The starting design is a 63-residue minibinder, two helices joined by an aspartate-rich stretch, with no reliably predicted position on its target. That target is a Streptococcus protein annotated as cingulin, or possibly one domain of it.

Starting design: MDIKKELKAISDAREAIEKAFIEKKKDDDDDDDDDPFMKFFEGLIAVLISAHRDLIRKIFKKE

Target sequence: MESDVIWERIRKREQELFDLEDDYNQEKNKIEARQEDLEQRQNALKLLIEREQEEMRCFLSRHSLDYDAALSFFQELDQLQEESFYQYRQEMDQLFQQEERLSQQYRTDLYRLEDTISQLRRDYSNGLE

Computed backbone of the complex, before any changes:
């Protein structure tokens, strides 16, 4: 194989190496941005539910009503908070797994591409002889 | 995060519930049977619960 052809293949693979890392970093950043967004949303929801329960307690006190007058409200908001936390945990776990799969695929693709480049560089050196 | 509309709806619903409750209680001040009043109150609570449920769906929407 002519040395110019081998050299061009090396250059092509080295560009693929750069693109592979760039693609990995872009996908990783998207996953981590989603994780942060979900965390912020869950924190905001937790504070909202706690505020709404406190507001209902204040309402009952202002009107001399017993806690049991709004028992369904407190029970349903507690259940909604538990359900939202469970959903949040499930989505966060899925994103952590997705990031791990992305990292494993990147390492696999990187090693394969580096091996290809190493073989091409050996072939290039042998062709010069 | 675009939840300002949903938060306002919850706040507006709470204010409407308190205003309606005050007006309803003023009309029923001497009534010994509170069952119709409590059914009215339970209806207002259900509206507030529904508004919170709608907000939670928006927060965790997967689209």
């Amino acid at each position: 194989m002519e040395s110019d052809v081998i050299w061009e293949r090396i250059r092509k693979r080295e560009q693929e190496l750069f693109d592979l890392e760039d693609d990995y970093n872009q996908e990783k950043n998207k996953i981590e941005a989603r994780q942060e967004d979900l965390e912020q949303r869950q924190n905001a929801l937790k504070l909202l539910i706690e505020r709404e329960q406190e507001e209902m307690r204040c309402f009952l006190s202002r009107h001399s009503l017993d806690y049991d007058a709004a028992l369904s409200f407190f029970q349903e908001l507690d259940q909604l908070q538990e359900e939202s936390f469970y959903q949040y945990r499930q989505e966060m776990d899925q994103l952590f797994q997705q990031e791990e799969r992305l990292s494993q695929q990147y390492r696999t693709d990187l090693y394969r591409l580096e091996d290809t480049i190493s073989q091409l560089r050996r072939d290039y050196s042998n062709g010069l002889e | 995060m675009d939840i300002k509309k949903e938060l306002k709806a919850i706040s507006d619903a709470r204010e409407a519930i308190e205003k309606a409750f005050i007006e309803k209680k003023k009309d029923d001040d001497d009534d010994d049977d509170d069952d119709p009043f409590m059914k009215f109150f339970e209806g207002l609570i259900a509206v507030l619960i529904s508004a919170h449920r709608d907000l939670i769906r928006k927060i965790f929407k997967k689209e």

Nothing here has been assayed; every structure and every effect on binding is a model's prediction. Each step mutates the current lead, the best binder so far.

Step 1 is I3K. All told, the variant is predicted to bind the target more weakly. A hydrophobic side chain near the start of helix 1 becomes positively charged, but neither version docks reliably, so contacts cannot explain the loss.

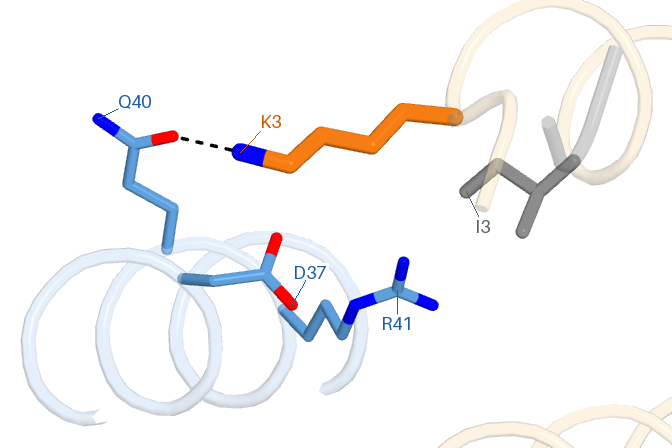
I3K near target Asp37, Gln40 and Arg41, with the old side chain in gray, the new one in orange and target residues in blue. Each close-up shows one of several predicted models, with close polar atoms joined by dashes; the description keeps to bonds found in a majority of the models.

Carrying L48Y and I56Y in step 2, the binder is expected to attach less firmly. Two aliphatic side chains on helix 2 become bulkier, more polar rings. Placement remains uncertain, and neither mutation can be blamed separately.

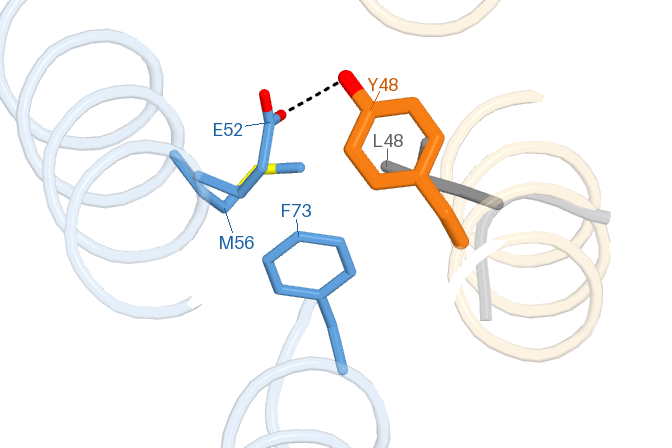
L48Y near target Glu52, Met56 and Phe73.

Introduce I10L in step 3 and the result is a decline in predicted binding. The mutation only moves a branch point in a helix 1 side chain, and there is no dependable interface to interpret. The starting design remains the current lead.

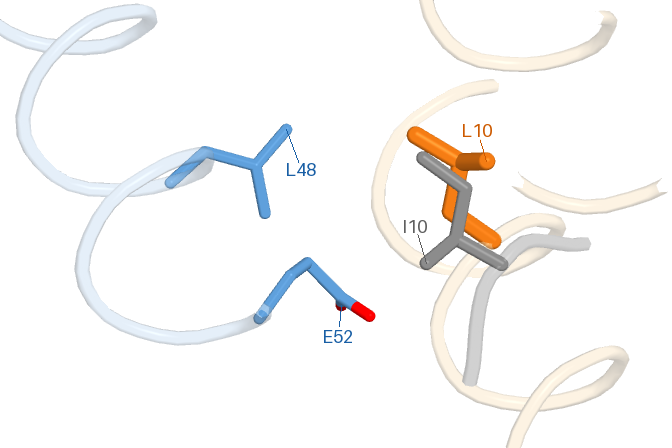
I10L beside target Leu48 and Glu52.

Summary for step 4, A13M with I45Q: a predicted improvement. The binder now settles into a defined position. On helix 2, Gln45 hydrogen-bonds to the backbone of target Ala69 and rests against target Ala70 and Phe73, while Met13 on helix 1 finds no consistent partner. Glutamine's amide offers a bond that isoleucine's side chain cannot make, which may fix the helix in place, although the two mutations are not tested apart. Both enter the current lead.

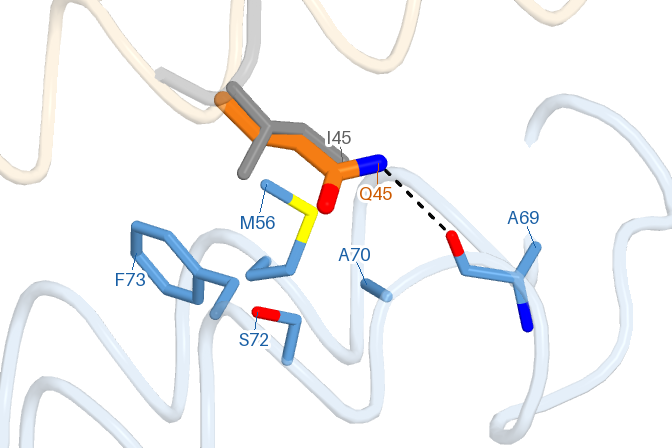
I45Q among target Met56, Ala69, Ala70, Ser72 and Phe73.

According to the structural model, E18D with F41H in step 5 greatly decreases binding. In the current lead, binder Phe41 sits among target Met56, Phe59, Leu60 and Ala69, and binder Glu18 lies against target Phe59 while forming a salt bridge with target Arg62. The variant loses its defined position. Histidine is probably too polar for that hydrophobic patch, and the shorter aspartate may not reach the arginine.

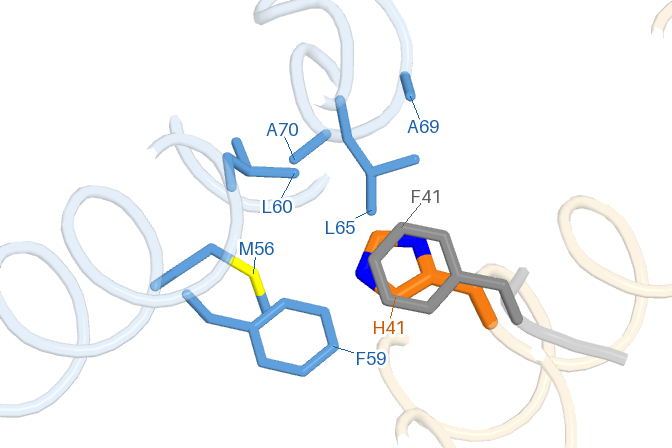
F41H among target Met56, Phe59, Leu60, Leu65 and Ala69.

Step 6 pairs K25D with F60M. All told, this variant binds more weakly in the model. Binder Lys25 only grazes target His63, whereas Phe60, in the binder's tail, nestles against target Leu38, Ser84, Gln87 and Tyr88. The variant cannot be placed reliably. Losing the broad aromatic ring seems the likelier cause, though the charge reversal may contribute.

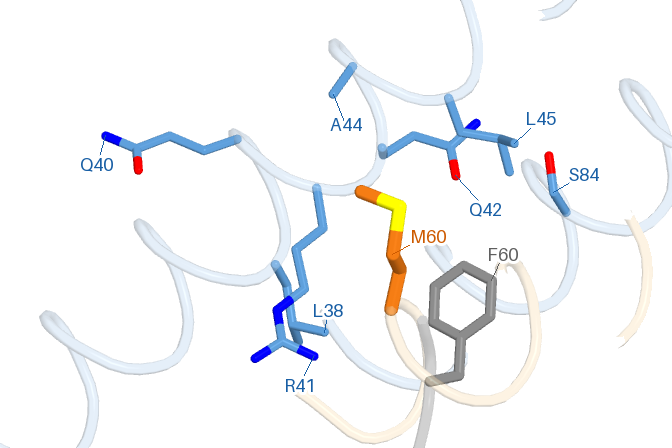
F60M, with the variant laid onto the current lead's pose, near target Leu38, Arg41, Gln42, Leu45 and Ser84.

Carrying I3K and I56V in step 7, the binder is predicted to hold the target less firmly. Binder Ile3 leans on target Arg41, and binder Ile56 meets target Leu45, Leu80 and Ser84; after mutation, docking is uncertain. Lysine would bring a positive charge toward the arginine, a plausible penalty that agrees with step 1. The valine's own effect cannot be read from this pair.

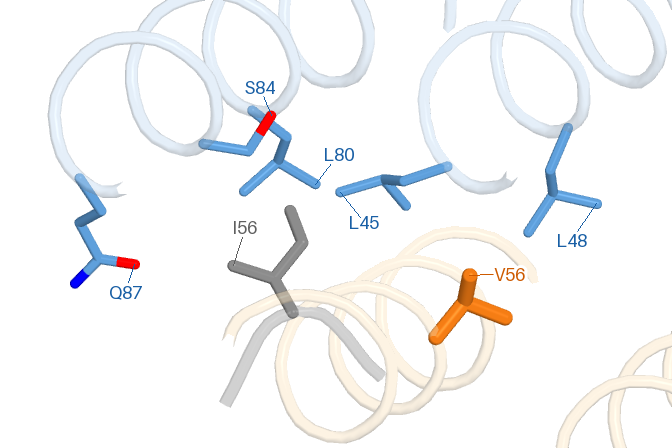
I56V, with the variant laid onto the current lead's pose, near target Leu45, Leu48, Leu80, Ser84 and Gln87.

Introduce I10G in step 8 and computed binding falls sharply. Binder Ile10 covers target Leu48 and Glu52, and without it the binder has no settled position. Glycine removes the side chain and also tends to destabilize helices, so both the contact and helix 1 itself may suffer.

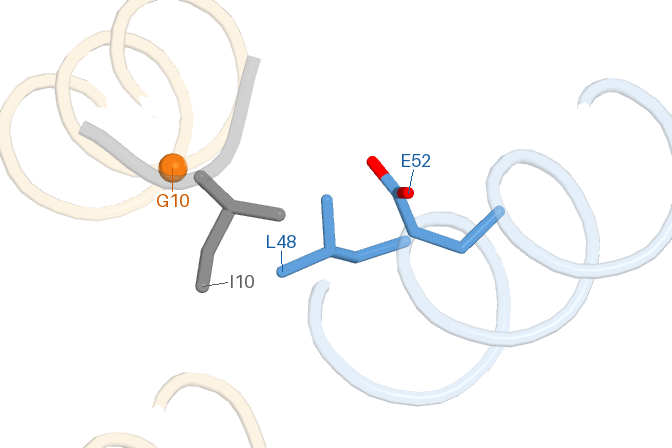
I10G beside target Leu48 and Glu52.

Summary for step 9, F21Y with R53W: a large predicted setback. Binder Phe21 fits against target Phe59, His63 and Leu65, while binder Arg53 forms a salt bridge with target Glu76 and lies along target Leu80. No trustworthy arrangement survives the mutations. Tryptophan cannot replace the charge pair, and tyrosine brings a hydroxyl to a mostly nonpolar patch; either could be costly.

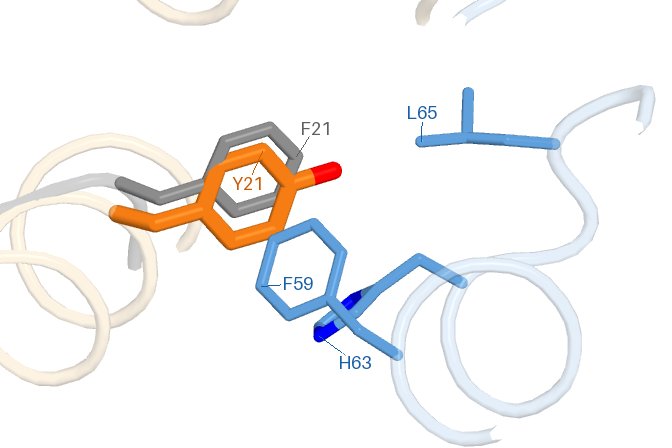
F21Y beside target Phe59, His63 and Leu65.

According to the model, S11Q with R53Y in step 10 strongly reduces binding. Binder Ser11 merely brushes target Arg51, so it has little contact to lose, but tyrosine at 53 forfeits the salt bridge to target Glu76. Docking again becomes unreliable. Two large losses share an aromatic replacement of binder Arg53, suggesting that the arginine matters, though each includes a second mutation.

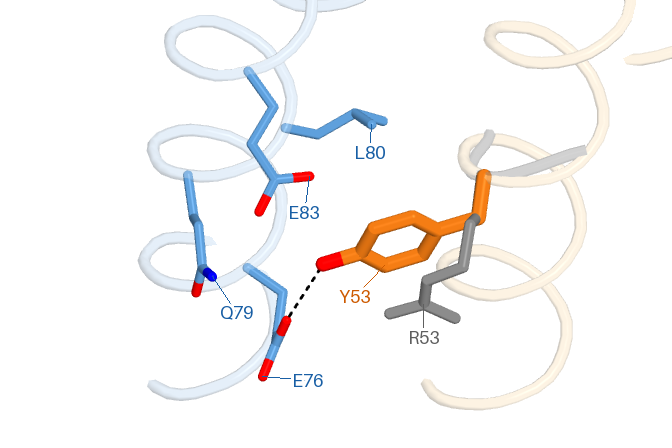
R53Y near target Glu76, Gln79, Leu80 and Glu83.

Step 11 combines R14E and K62R. All told, the variant is expected to bind far more weakly. Binder Arg14 forms salt bridges with target Glu52 and Glu55, despite the nearby positive charge of target Arg51. Glutamate would turn those attractions into repulsions, which probably explains why the variant has no clear placement. The conservative change at binder Lys62, which only skims target Glu91 and Gln94, is a less likely cause.

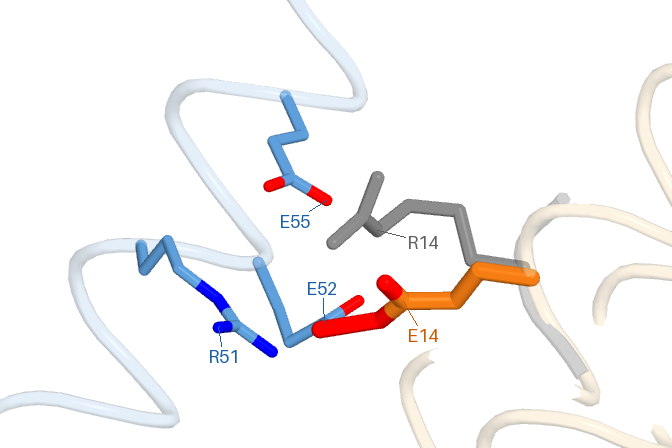
R14E near target Arg51, Glu52 and Glu55.

Carrying H52I in step 12, the binder is predicted to attach much more firmly. Binder His52, on helix 2, contacts target Leu48, Glu52 and Leu77; isoleucine keeps only the latter two. Elsewhere, binder Ile3 leaves target Arg41, and binder Glu18 loses its bridge to target Arg62 and approaches the like-charged target Glu55. These contacts do not explain the gain. A reasonable inference is that a nonpolar side chain is easier to bury among leucines than a polar imidazole. H52I joins the current lead.

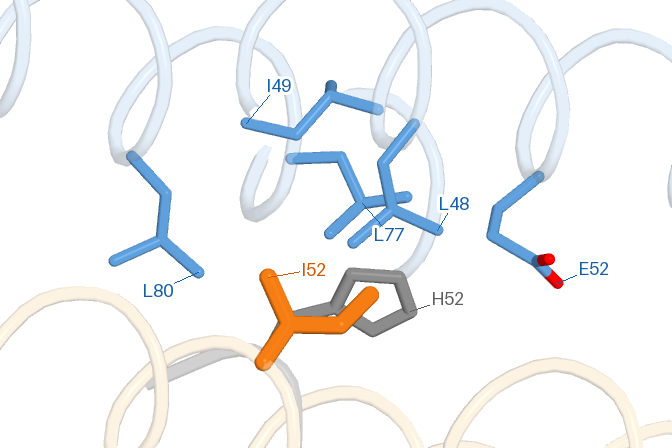
H52I among target Leu48, Ile49, Glu52, Leu77 and Leu80.

Introduce I10L and I22N in step 13 and modelled binding declines. Leucine at binder position 10 keeps target Glu52 but loses target Leu48, and asparagine at 22 only grazes target His63, where isoleucine sat snugly. Binder Leu7 and Arg14 also lose packing against target Leu48 and Glu52, respectively. Binder Glu18 moves away from target Glu55, regains target Arg62 and hydrogen-bonds to target His63, apparently without making up for the looser helix 1. Together with steps 3 and 8, this favors isoleucine at 10.

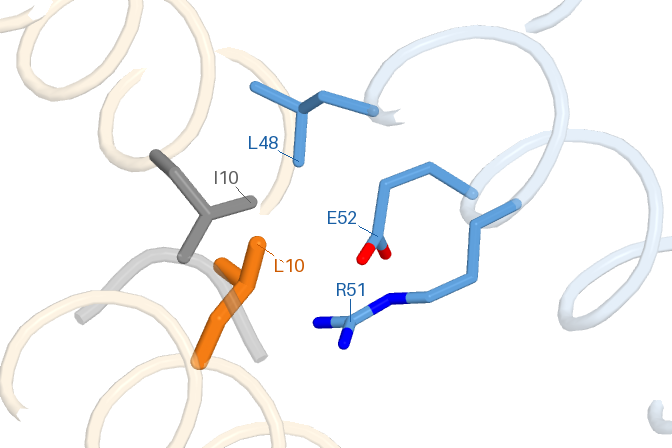
I10L near target Leu48, Arg51 and Glu52.

Summary for step 14, D54E: an essentially neutral change in predicted binding. Neither acid at this helix 2 position makes lasting contact with the target, and the charge is preserved, so the extra methylene presumably has little to affect. The current lead keeps Asp54.

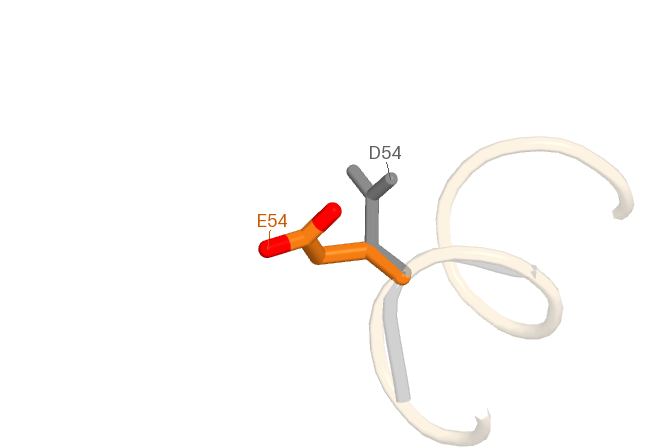
D54E, with no target residue close enough to be drawn.

According to the structural model, M1K with F21Y in step 15 decreases binding. Binder residue 1 brushes target Arg41 either way, and binder Tyr21 retains the phenylalanine's partners, target Phe59, His63 and Leu65. Binder Glu18 even recovers its salt bridge to target Arg62, so the contacts leave the loss unexplained. A partly buried hydroxyl or a lysine near the target's arginine could be responsible.

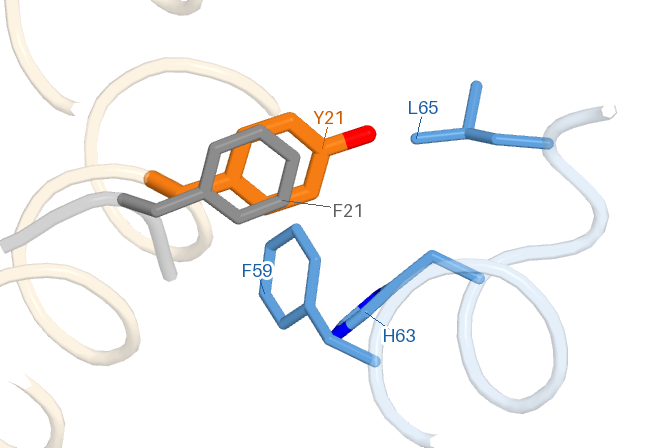
F21Y with target Phe59, His63 and Leu65.

Step 16 pairs I22Y with F60T. All told, the variant's computed binding is far weaker. Binder Tyr22 stays against target His63 and adds a hydrogen bond to it, and binder Glu18 draws away from target Glu55. Threonine at 60, however, keeps only target Gln87, giving up target Leu38, Ser84 and Tyr88. The small polar side chain probably leaves the phenylalanine's site underfilled, in line with step 6.

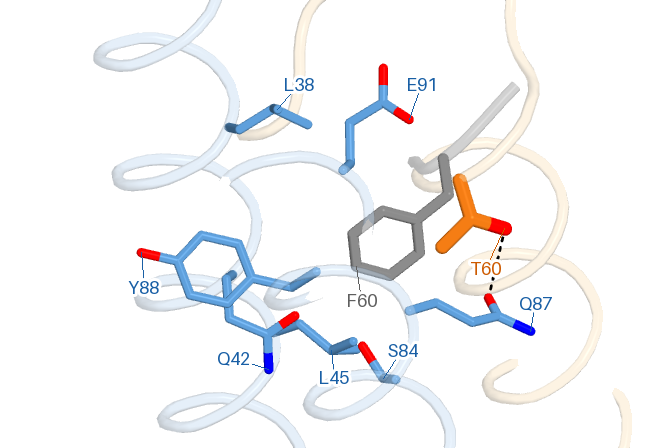
F60T among target Leu38, Gln42, Leu45, Ser84, Gln87 and Tyr88.

Carrying I56V and K62E in step 17, the binder is expected to attach more firmly. Binder Val56 keeps target Leu45 and Ser84 and exchanges target Leu80 for Glu83. Binder residue 62 shifts from skimming target Glu91 and Gln94 to a light touch on target Arg34. Binder Ile3, Ile52 and Leu55 gain contact with target Arg41, Leu80 and Leu45, respectively. The smaller valine may let its neighbors settle closer, and glutamate may suit the nearby arginine. Since I56V was also part of the loss in step 7, it cannot take the credit alone. Both mutations enter the current lead.

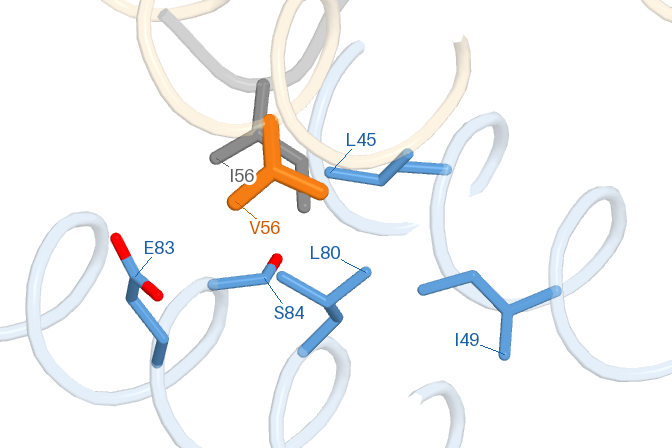
I56V among target Leu45, Ile49, Leu80, Glu83 and Ser84.

Introduce E42N in step 18 and the prediction is a decline in binding. Neither side chain at this helix 2 position engages the target consistently. Elsewhere, binder Phe37 moves onto target Phe59, His63 and Leu65, binder Phe21 loses the first two of these, and binder Glu18 leaves the vicinity of target Glu55. The effect looks indirect, perhaps a rearrangement near the turn between the helices. The mutation is dropped.

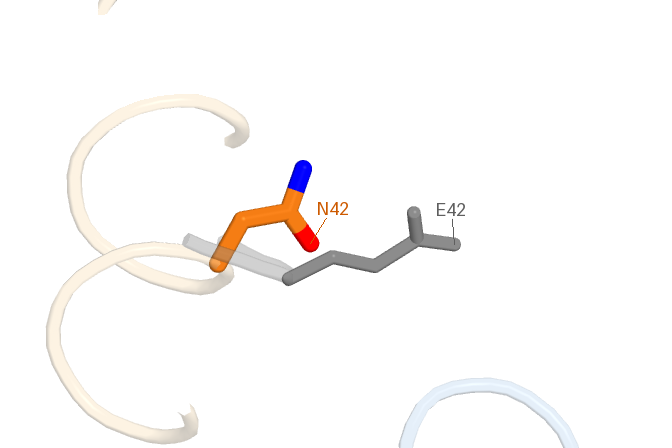
E42N, with no target residue near enough to be shown.

The best design overall comes from step 17. It carries A13M, I45Q, H52I, I56V and K62E, has a confidently modelled interface, and is predicted to bind far better than the start.

Final design: MDIKKELKAISDMREAIEKAFIEKKKDDDDDDDDDPFMKFFEGLQAVLISAIRDLVRKIFKEE

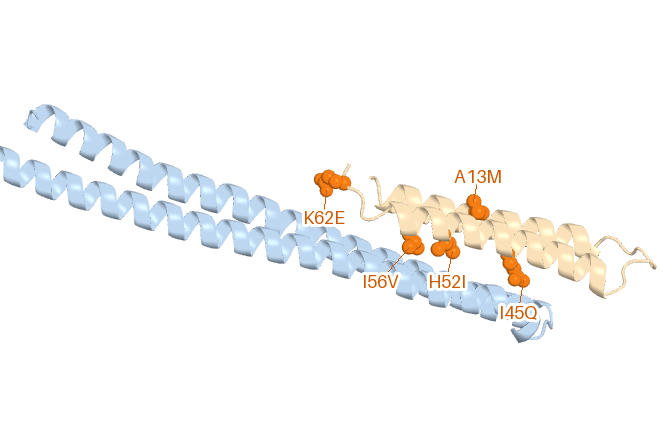
The final complex, with the target in pale blue, the binder in pale orange and side chains that differ from the start as orange spheres.

For this target, the predictions favor a long hydrophobic face with a few well-placed polar groups. On binder helix 2, the clearest preference is isoleucine over histidine at 52, against target Leu77 and Leu80. Binder Phe41 covers the patch around target Met56, Phe59 and Leu60, binder Leu48 and Ile49 meet target Phe73, and a compact aliphatic residue at 56 meets target Leu45. Binder Gln45 supplies a hydrogen bond to the backbone of target Ala69. In the tail, a large aromatic at 60 fills the site around target Leu38, Leu45 and Tyr88.

On helix 1, the favored residues are Ile10 against target Leu48, Phe21 against target Phe59, His63 and Leu65, and a nonpolar side chain at 3 beside target Arg41. Binder arginines answer the target's acids: Arg14 pairs with Glu52 and Glu55, Arg53 with Glu76, and Arg57, never varied, with Glu83.

Single mutations argue against lysine at binder position 3, glycine or leucine at 10, and asparagine at 42. Paired mutations suggest, less conclusively, avoiding an acid at 14, tyrosine at 21, histidine at 41, aromatics at 53, and smaller, nonaromatic side chains at 60.